Nanobody mutations at the surface of TusB

The target is the sulfurtransferase complex subunit TusB from an unclassified Nitrospinota bacterium, possibly one domain of the full protein. The site combines a helical face bearing Tyr69, Asp70, Ile73, Val76 and Phe77, strand residues Ile6, Met33 and Leu81 to Trp85, and loop residues such as Arg8 and His34.

Target sequence: MKILHILRDPNNKYAIEAITSHGIDNETELILMHDAVYLKISCAGVKTFACKNDVDTRGIKSAWETIDYDDIIKKVFESDLVTCW

Starting nanobody: QVQLVESGGGLVQAGGSLRLSCAASGRTFSIYLMAWFRQAPGKEREFVAAVFWDGDIYYADSVKGRFTISRDNAKNTVFLQMNSLKPEDTAVYYCAAVSADYLRSRGGNLKYWGQGTQVTVSS

Predicted structure:
Amino acid sequence: MKILHILRDPNNKYAIEAITSHGIDNETELILMHDAVYLKISCAGVKTFACKNDVDTRGIKSAWETIDYDDIIKKVFESDLVTCW
Amino acid sequence: QVQLVESGGGLVQAGGSLRLSCAASGRTFSIYLMAWFRQAPGKEREFVAAVFWDGDIYYADSVKGRFTISRDNAKNTVFLQMNSLKPEDTAVYYCAAVSADYLRSRGGNLKYWGQGTQVTVSS
Repeated sequence: MKILHILRDPNNKYAIEAITSHGIDNETELILMHDAVYLKISCAGVKTFACKNDVDTRGIKSAWETIDYDDIIKKVFESDLVTCW
Repeated sequence: QVQLVESGGGLVQAGGSLRLSCAASGRTFSIYLMAWFRQAPGKEREFVAAVFWDGDIYYADSVKGRFTISRDNAKNTVFLQMNSLKPEDTAVYYCAAVSADYLRSRGGNLKYWGQGTQVTVSS
């Protein structure tokens, strides 16, 4: 089961807690968008990406592999479950 | 559930224009994203344009400057205005939506697809 989380608010502690909680036996991915691209905290067992446009427009060096919008949209439509925060 | 109905496809000469519509019905208050995809014969389905609930818009490079996506939130309808059409734009165009209903997603599908509308651009 492929699970995708999209996180846009770096201060949404509920979302961060939910993402890091129980789902280890699933393929779980996280895409950081908007100001969440500033996050430095790793979620164990969750493959994490950052939106390339959000990283580039903010002029930061991402701790995460960057992906463009085309790939983000593909991941959304390839996943079995999507949660947007 | 969300149901999507596309309309506006057809045959048009190169250089012409078409406007596609996709009306969403059902539990539409939870829609996070609406998008257009297209699939030409013998090719993989490809992204065309998307609009998020907060108004953010993204286009594939191949359609930037020619296509415009817009959304009427009151009617939960997304439009794709396609200008300067080329034979390479010939495809079945699919409307898609993603719901943000996390609690209802366990064991279910939060992604919705329309049945597609054919766009044919003659040279």

All structures and outcomes here are computational predictions, untested by experiment. Numbering runs sequentially along each chain and follows no antibody scheme. Every mutation is in the nanobody, and each mutant is compared with the parent, the best design up to that point.

1. Leu110Arg, in CDR3, is predicted to be beneficial. The leucine only grazes target Leu81 and Val82, and the arginine has no lasting partner. Elsewhere, binder Ala50 gains contact with target Ile73, while binder Val98 loses target Val82 and binder Lys111 loses a hydrogen bond. These changes do not clearly explain the gain. The mutant becomes the parent.

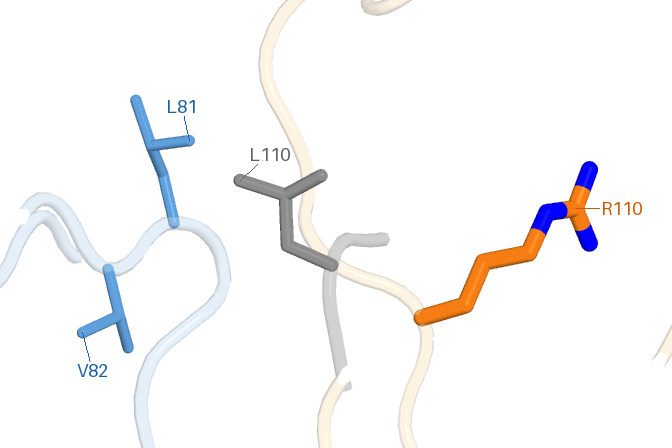
Leu110Arg near target Leu81 and Val82, with the old side chain gray, the new one orange and target residues blue. In every panel, a dashed line is a polar contact in that particular model; the discussion ignores those that don't recur across predictions.

2. With Ala35Gly in CDR1 and Phe52Gly in CDR2, predicted affinity falls. In the parent, Ala35 rests against target Phe77, and Phe52 against target Arg8 and Ile73. The mutant cannot be placed reliably on the target. Removing both side chains probably costs hydrophobic packing, though their shares cannot be separated.

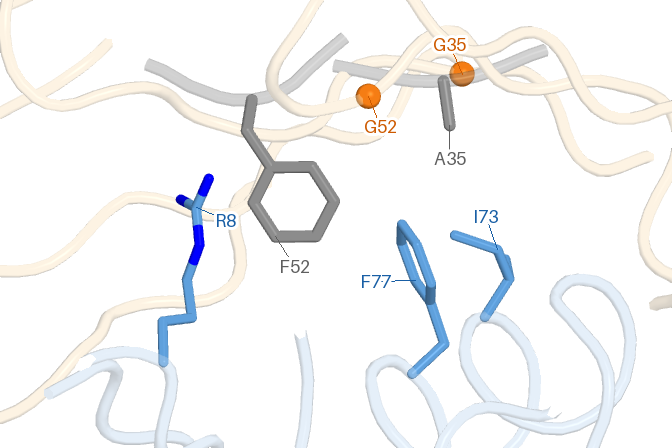
Phe52Gly and Ala35Gly with target Arg8, Ile73 and Phe77.

3. Phe52Glu in CDR2 with Asn109Gly in CDR3 gives a poorer predicted binder, with an uncertain binding mode. Glutamate might complement target Arg8, but it is a poor substitute for a ring beside target Ile73. Asn109 lies along target Leu81 and Val82 and hydrogen-bonds to the backbone of Asp80 and Val82, an arrangement that glycine may loosen.

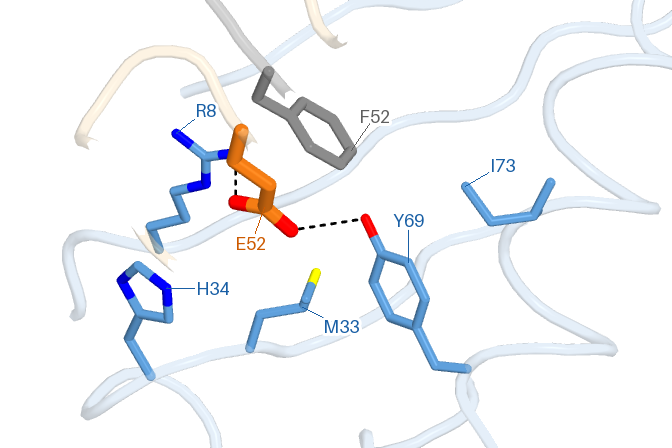
Phe52Glu with target Arg8, Tyr69 and Ile73.

4. The CDR3 pair Gly107Phe and Asn109Tyr is predicted to be deleterious. Gly107 sits at the fringe of target Met1, Asp80 and Leu81, while Asn109 follows the target backbone closely. No dependable pose emerges. Two rings may be too bulky here, and tyrosine cannot readily mimic the short amide of asparagine.

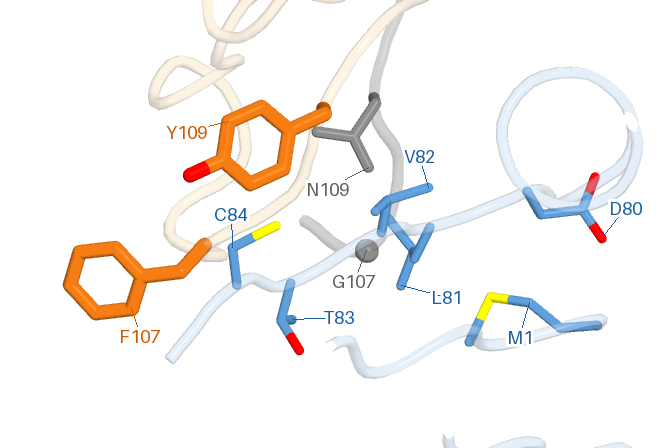
Asn109Tyr and Gly107Phe with target Met1 and Asp80 to Cys84.

5. Tyr32Phe in CDR1 and Tyr58Glu in CDR2 together lower predicted affinity. The parent's Tyr32 only brushes target Val82, whereas Tyr58 lies against target Met33 and Tyr69. One mutation removes a hydroxyl and the other trades a ring for a flexible acid. The resulting pose is too uncertain to show which matters.

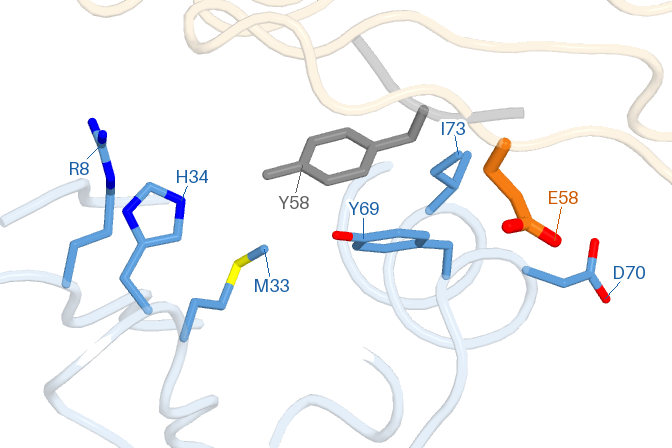
Tyr58Glu with target Met33, Tyr69 and Asp70.

6. Tyr58Phe in CDR2 plus Val98Tyr in CDR3 makes a poorer predicted binder, again without a reliable pose. Phenylalanine keeps the ring that meets target Met33 and Tyr69. The larger change is at Val98, whose compact side chain fits against target Phe77, so crowding there is plausible but unproven.

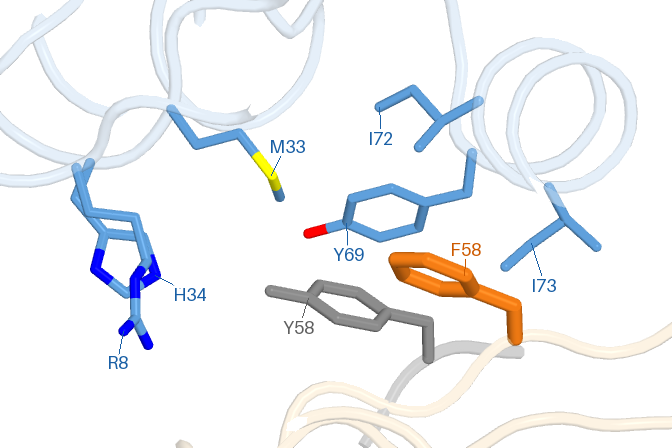
Tyr58Phe with target Met33, Tyr69 and Ile73.

7. Leu33Asp in CDR1 with Tyr58Asp in CDR2 is predicted to be strongly deleterious. Leu33 covers target Ile73 and Phe77, a nonpolar patch with nothing to compensate a buried carboxylate. That is a likely cost, but the ring contacts of Tyr58 go at the same time, and the mutant's placement is unresolved.

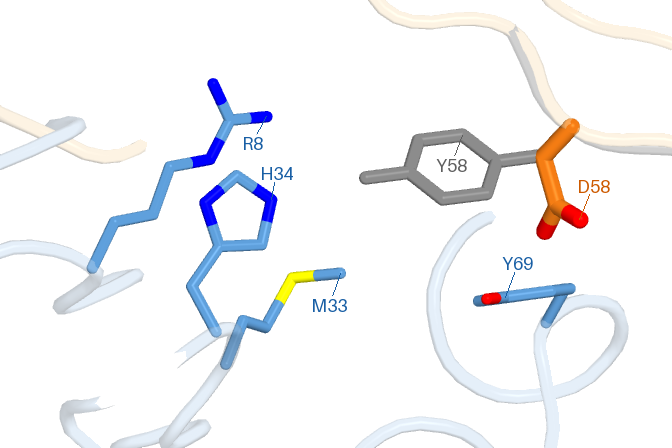
Tyr58Asp, laid onto the parent's pose, with target Arg8, Met33, His34 and Tyr69.

8. Predicted affinity falls with Lys111Tyr alone, in CDR3. The lysine rests its aliphatic stem on target Phe77 and hydrogen-bonds to the backbone of target Ser79. The mutant has no well-defined pose, which suggests that a rigid ring cannot replace this combination of a flexible stem and a charged donor.

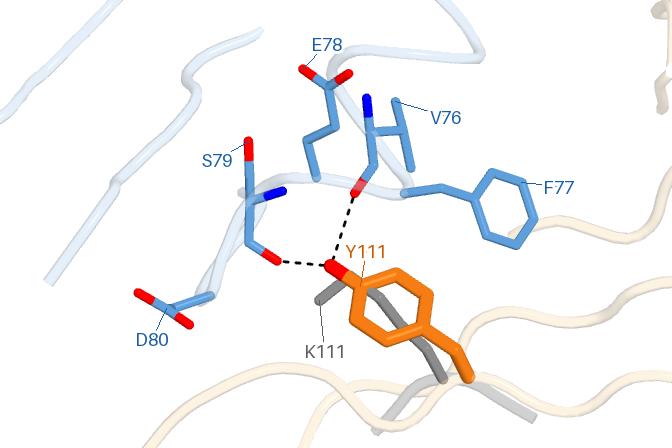
Lys111Tyr with target Val76 to Asp80.

9. Leu33Pro in CDR1 and Phe52His in CDR2 yield a much poorer predicted binder. Both original residues touch target Ile73, with Leu33 also reaching Phe77 and Phe52 reaching Arg8. Proline may distort the backbone, and histidine offers a smaller, more polar ring. The model finds no convincing placement, and the parent stands.

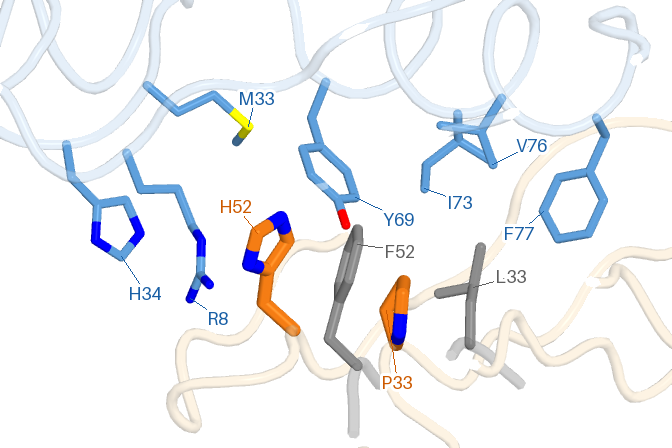
Phe52His and Leu33Pro with target Arg8, Ile73 and Phe77.

10. Tyr32Phe with Tyr58Asp is predicted to be beneficial. The pose shifts, and where Tyr32 hardly met the target, Phe32 nestles against Ile6, Met33 and Cys84. Asp58 contacts target Tyr69 and Ile73, despite the like charge of nearby Asp70. Binder Phe52 and Asp56 also engage target Tyr69, while losses include the salt bridge from binder Asp54 to target Arg8. Mutant 5 differs only by having glutamate at 58, so the shorter acid appears to fit better. Both mutations are carried forward.

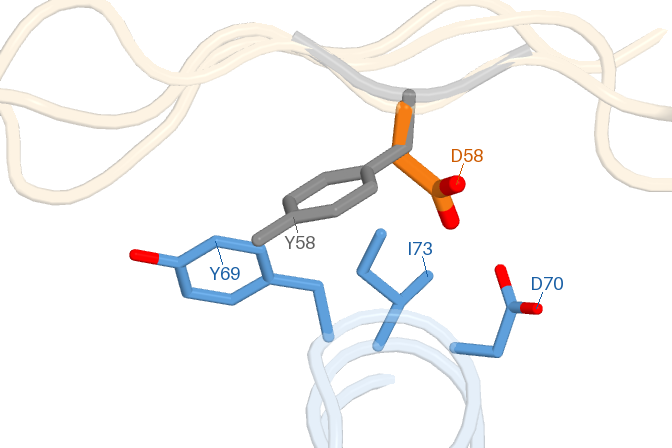
Tyr58Asp, with the old binder laid onto the new pose, beside target Tyr69, Asp70 and Ile73.

11. Predicted affinity falls sharply with Asp58Gln in CDR2 and Gly107Leu in CDR3. Glutamine removes the charge near target Asp70 but lengthens the side chain beside Tyr69 and Ile73. Gly107 has no steady partner, though the loop may need its flexibility. With the pose uncertain, either mutation could be responsible.

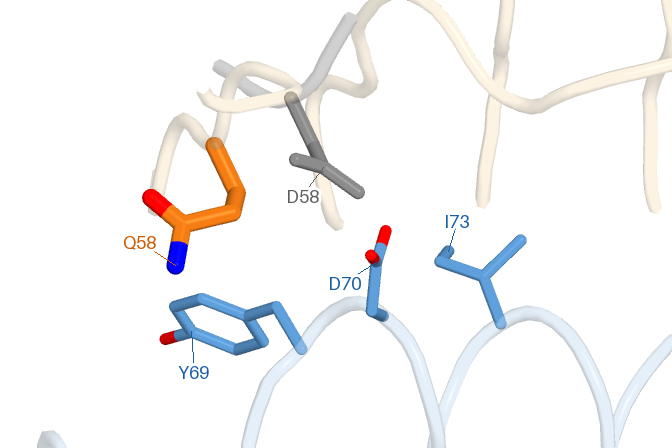
Asp58Gln with target Tyr69, Asp70 and Ile73.

12. Asp58Asn with the CDR3 mutation Arg106Asn is a much poorer predicted binder. Asn58 keeps target Tyr69, loses Ile73 and replaces the like-charge approach to Asp70 with a hydrogen bond. Neither residue at 106 holds a target contact. The contacts do not explain so large a drop, and relieving an apparent repulsion evidently guarantees nothing.

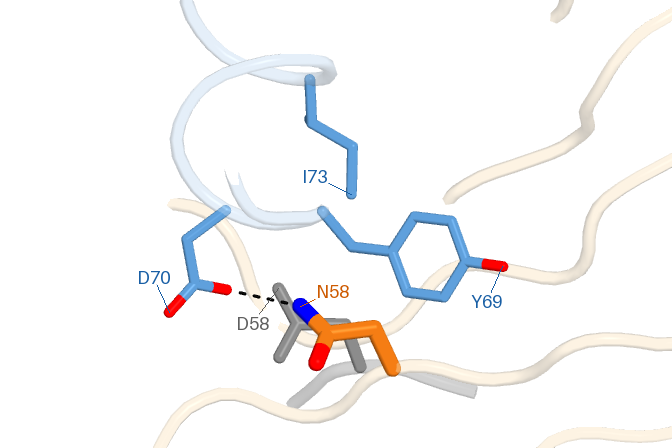
Asp58Asn with target Tyr69, Asp70 and Ile73.

13. Phe32Ile and Phe52Leu together are predicted to be strongly deleterious. The parent's rings lie against target Ile6, Met33 and Cys84 at position 32, and target Tyr69 and Ile73 at position 52. Both replacements remain hydrophobic, yet no reliable pose survives, suggesting that size or flatness matters in at least one place.

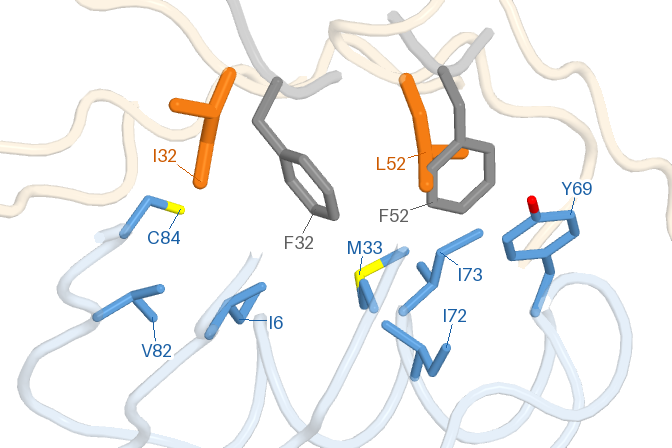
Phe32Ile and Phe52Leu with target Ile6, Met33, Tyr69, Ile73 and Cys84.

14. Ser105Leu, in CDR3, lowers predicted affinity. The serine has no persistent partner, and leucine only skims target Ala18 and Trp85. Binder Asp54 gains target His34, but binder Phe32 loses target Met33 and binder Asp58 loses target Ile73. The marginal new contact seems not to repay the disturbance elsewhere.

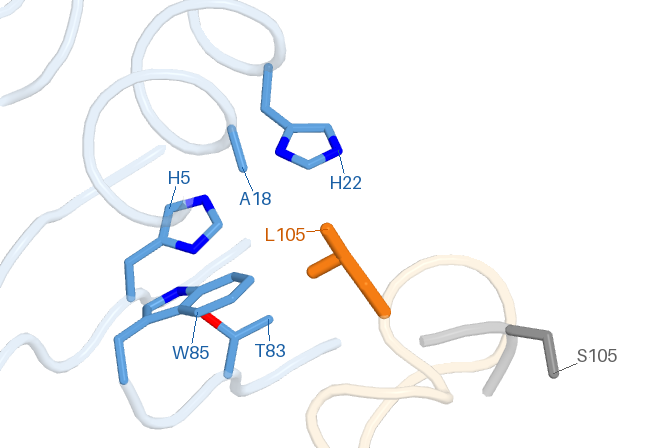
Ser105Leu, with the old binder laid onto the new pose, near target Ala18 and Trp85.

15. Ser99Ala and Gly108Leu, both in CDR3, raise predicted affinity greatly. Ala99 gives up the serine's faint contact with target Cys84. Leu108 packs against target Leu81, which glycine only approached, and binder Gly107 gains a backbone-to-backbone hydrogen bond with target Cys84. Binder Ala50 loses target Ile73. The loop probably sits more firmly along the target strand, although neither mutation is tested alone. This is the new parent.

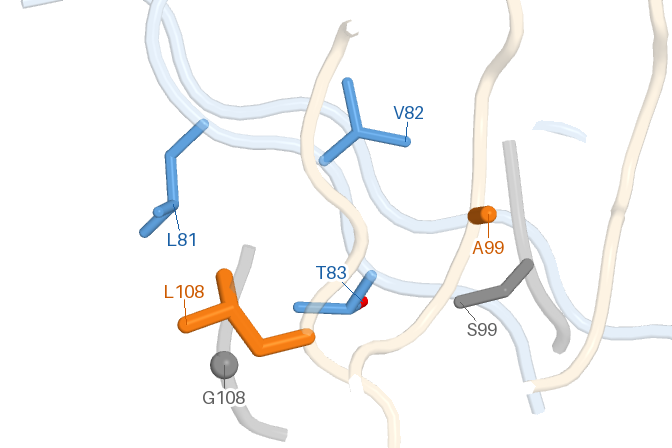
Gly108Leu and Ser99Ala with target Leu81, Val82 and Thr83.

16. Asp54Glu, in CDR2, is predicted to be deleterious. The longer acid makes fuller contact with target His34, and binder Phe52 picks up target Ile72. However, the neighboring binder Trp53 loses target Arg8, Met33 and His34. The extra methylene apparently gains a small contact at the expense of a broad one.

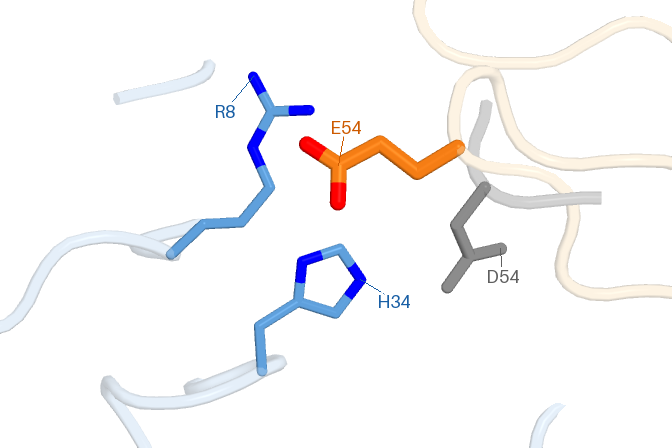
Asp54Glu with target Arg8 and His34.

17. Phe32Leu alone gives a much poorer predicted binder, with no trustworthy pose. The parent's phenylalanine spans target Ile6, Arg8, Met33 and Cys84. Together with mutant 13, this suggests that a smaller, branched side chain cannot fill the space occupied by the ring.

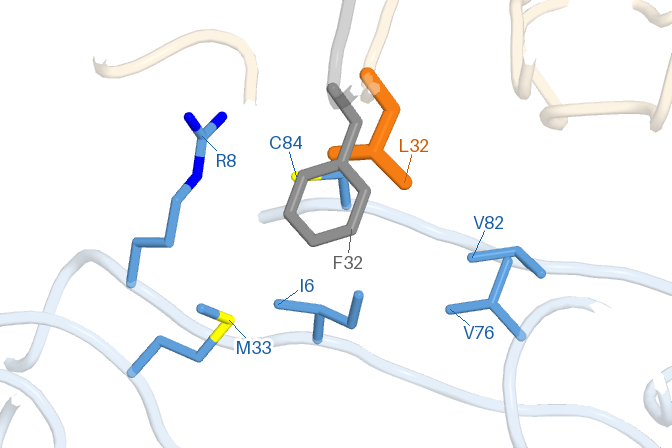
Phe32Leu with target Ile6, Arg8, Met33 and Cys84.

18. With Val98Phe, predicted affinity falls steeply. Like valine, the ring touches target Val76 and Phe77. Yet binder Lys111 loses its hydrogen bond to the target Val76 backbone, binder Asn109 loses target Cys84, and binder Trp53 loses target Met33. Extra bulk probably displaces the surrounding interface, consistent with the tyrosine in mutant 6.

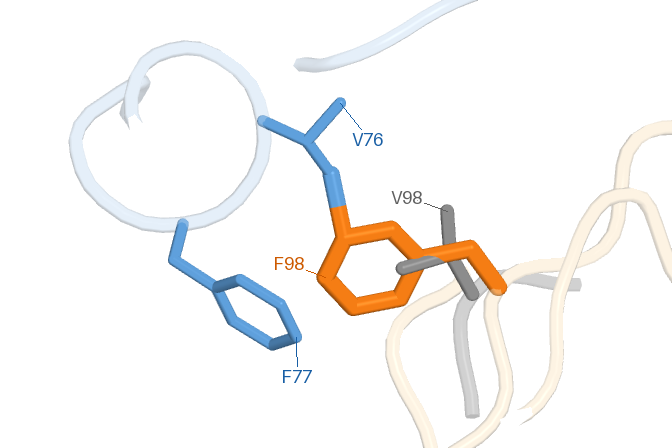
Val98Phe with target Val76 and Phe77.

19. Trp53Ile, in CDR2, is predicted to be strongly deleterious. The indole covers target Arg8, Met33 and His34, whereas isoleucine scarcely reaches Arg8. Binder Val98 also loses target Val76 and Phe77, and the Gly107 bond to target Cys84 disappears. Gains elsewhere, including a restored salt bridge from binder Asp54 to target Arg8, apparently cannot compensate.

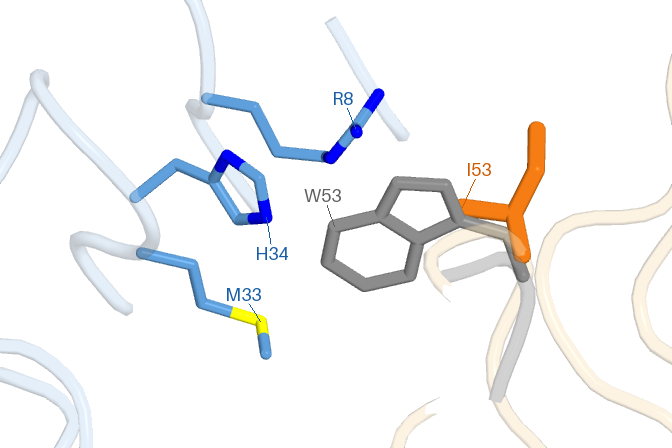
Trp53Ile with target Arg8, Met33 and His34.

The best design is mutant 15, which carries Tyr32Phe, Tyr58Asp, Ser99Ala, Gly108Leu and Leu110Arg. It is a much better predicted binder than the starting nanobody, and its interface is modelled with confidence.

Final nanobody: QVQLVESGGGLVQAGGSLRLSCAASGRTFSIFLMAWFRQAPGKEREFVAAVFWDGDIDYADSVKGRFTISRDNAKNTVFLQMNSLKPEDTAVYYCAAVAADYLRSRGLNRKYWGQGTQVTVSS

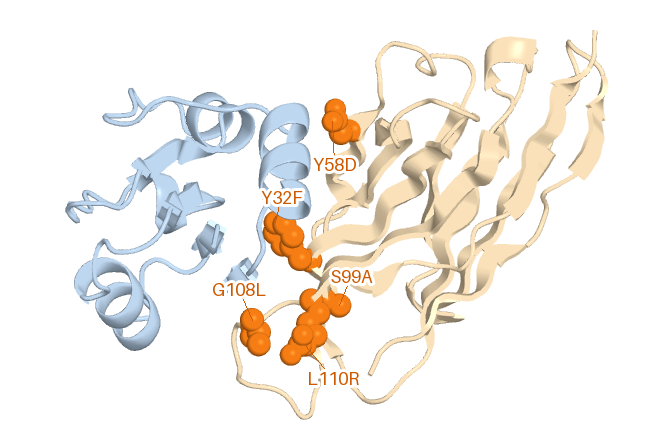
The final complex, with the target pale blue, the nanobody pale orange and side chains that differ from the start shown as orange spheres.

The predictions favor broad aromatic side chains over target Ile6, Arg8, Met33, His34 and Cys84, supplied by binder Phe32 and Trp53. On the helix, they favor nonpolar cover: binder Phe47 and Phe52 on target Ile73, and binder Leu33, Phe37, Ala96, Val98 and Trp113 around target Phe77. Position 98 is best kept compact, and Lys111 adds hydrogen bonds to the target backbone at Val76, Phe77 and Ser79. Near target Tyr69, binder Asp56 provides a hydrogen bond, and the short Asp58 is favored in combination with Phe32.

Along the target strand, the preferred CDR3 pairs its backbone with Val82 and Cys84 through Asn109 and Gly107, and lays Leu108 on target Leu81. The predictions argue against shrinking the rings at 32 and 53, placing rings at 98 or 111, and lengthening Asp54 or Ser105. Replacing Leu33, Phe52, Gly107 or Asn109 also looks unfavorable, though that evidence comes only from paired mutations.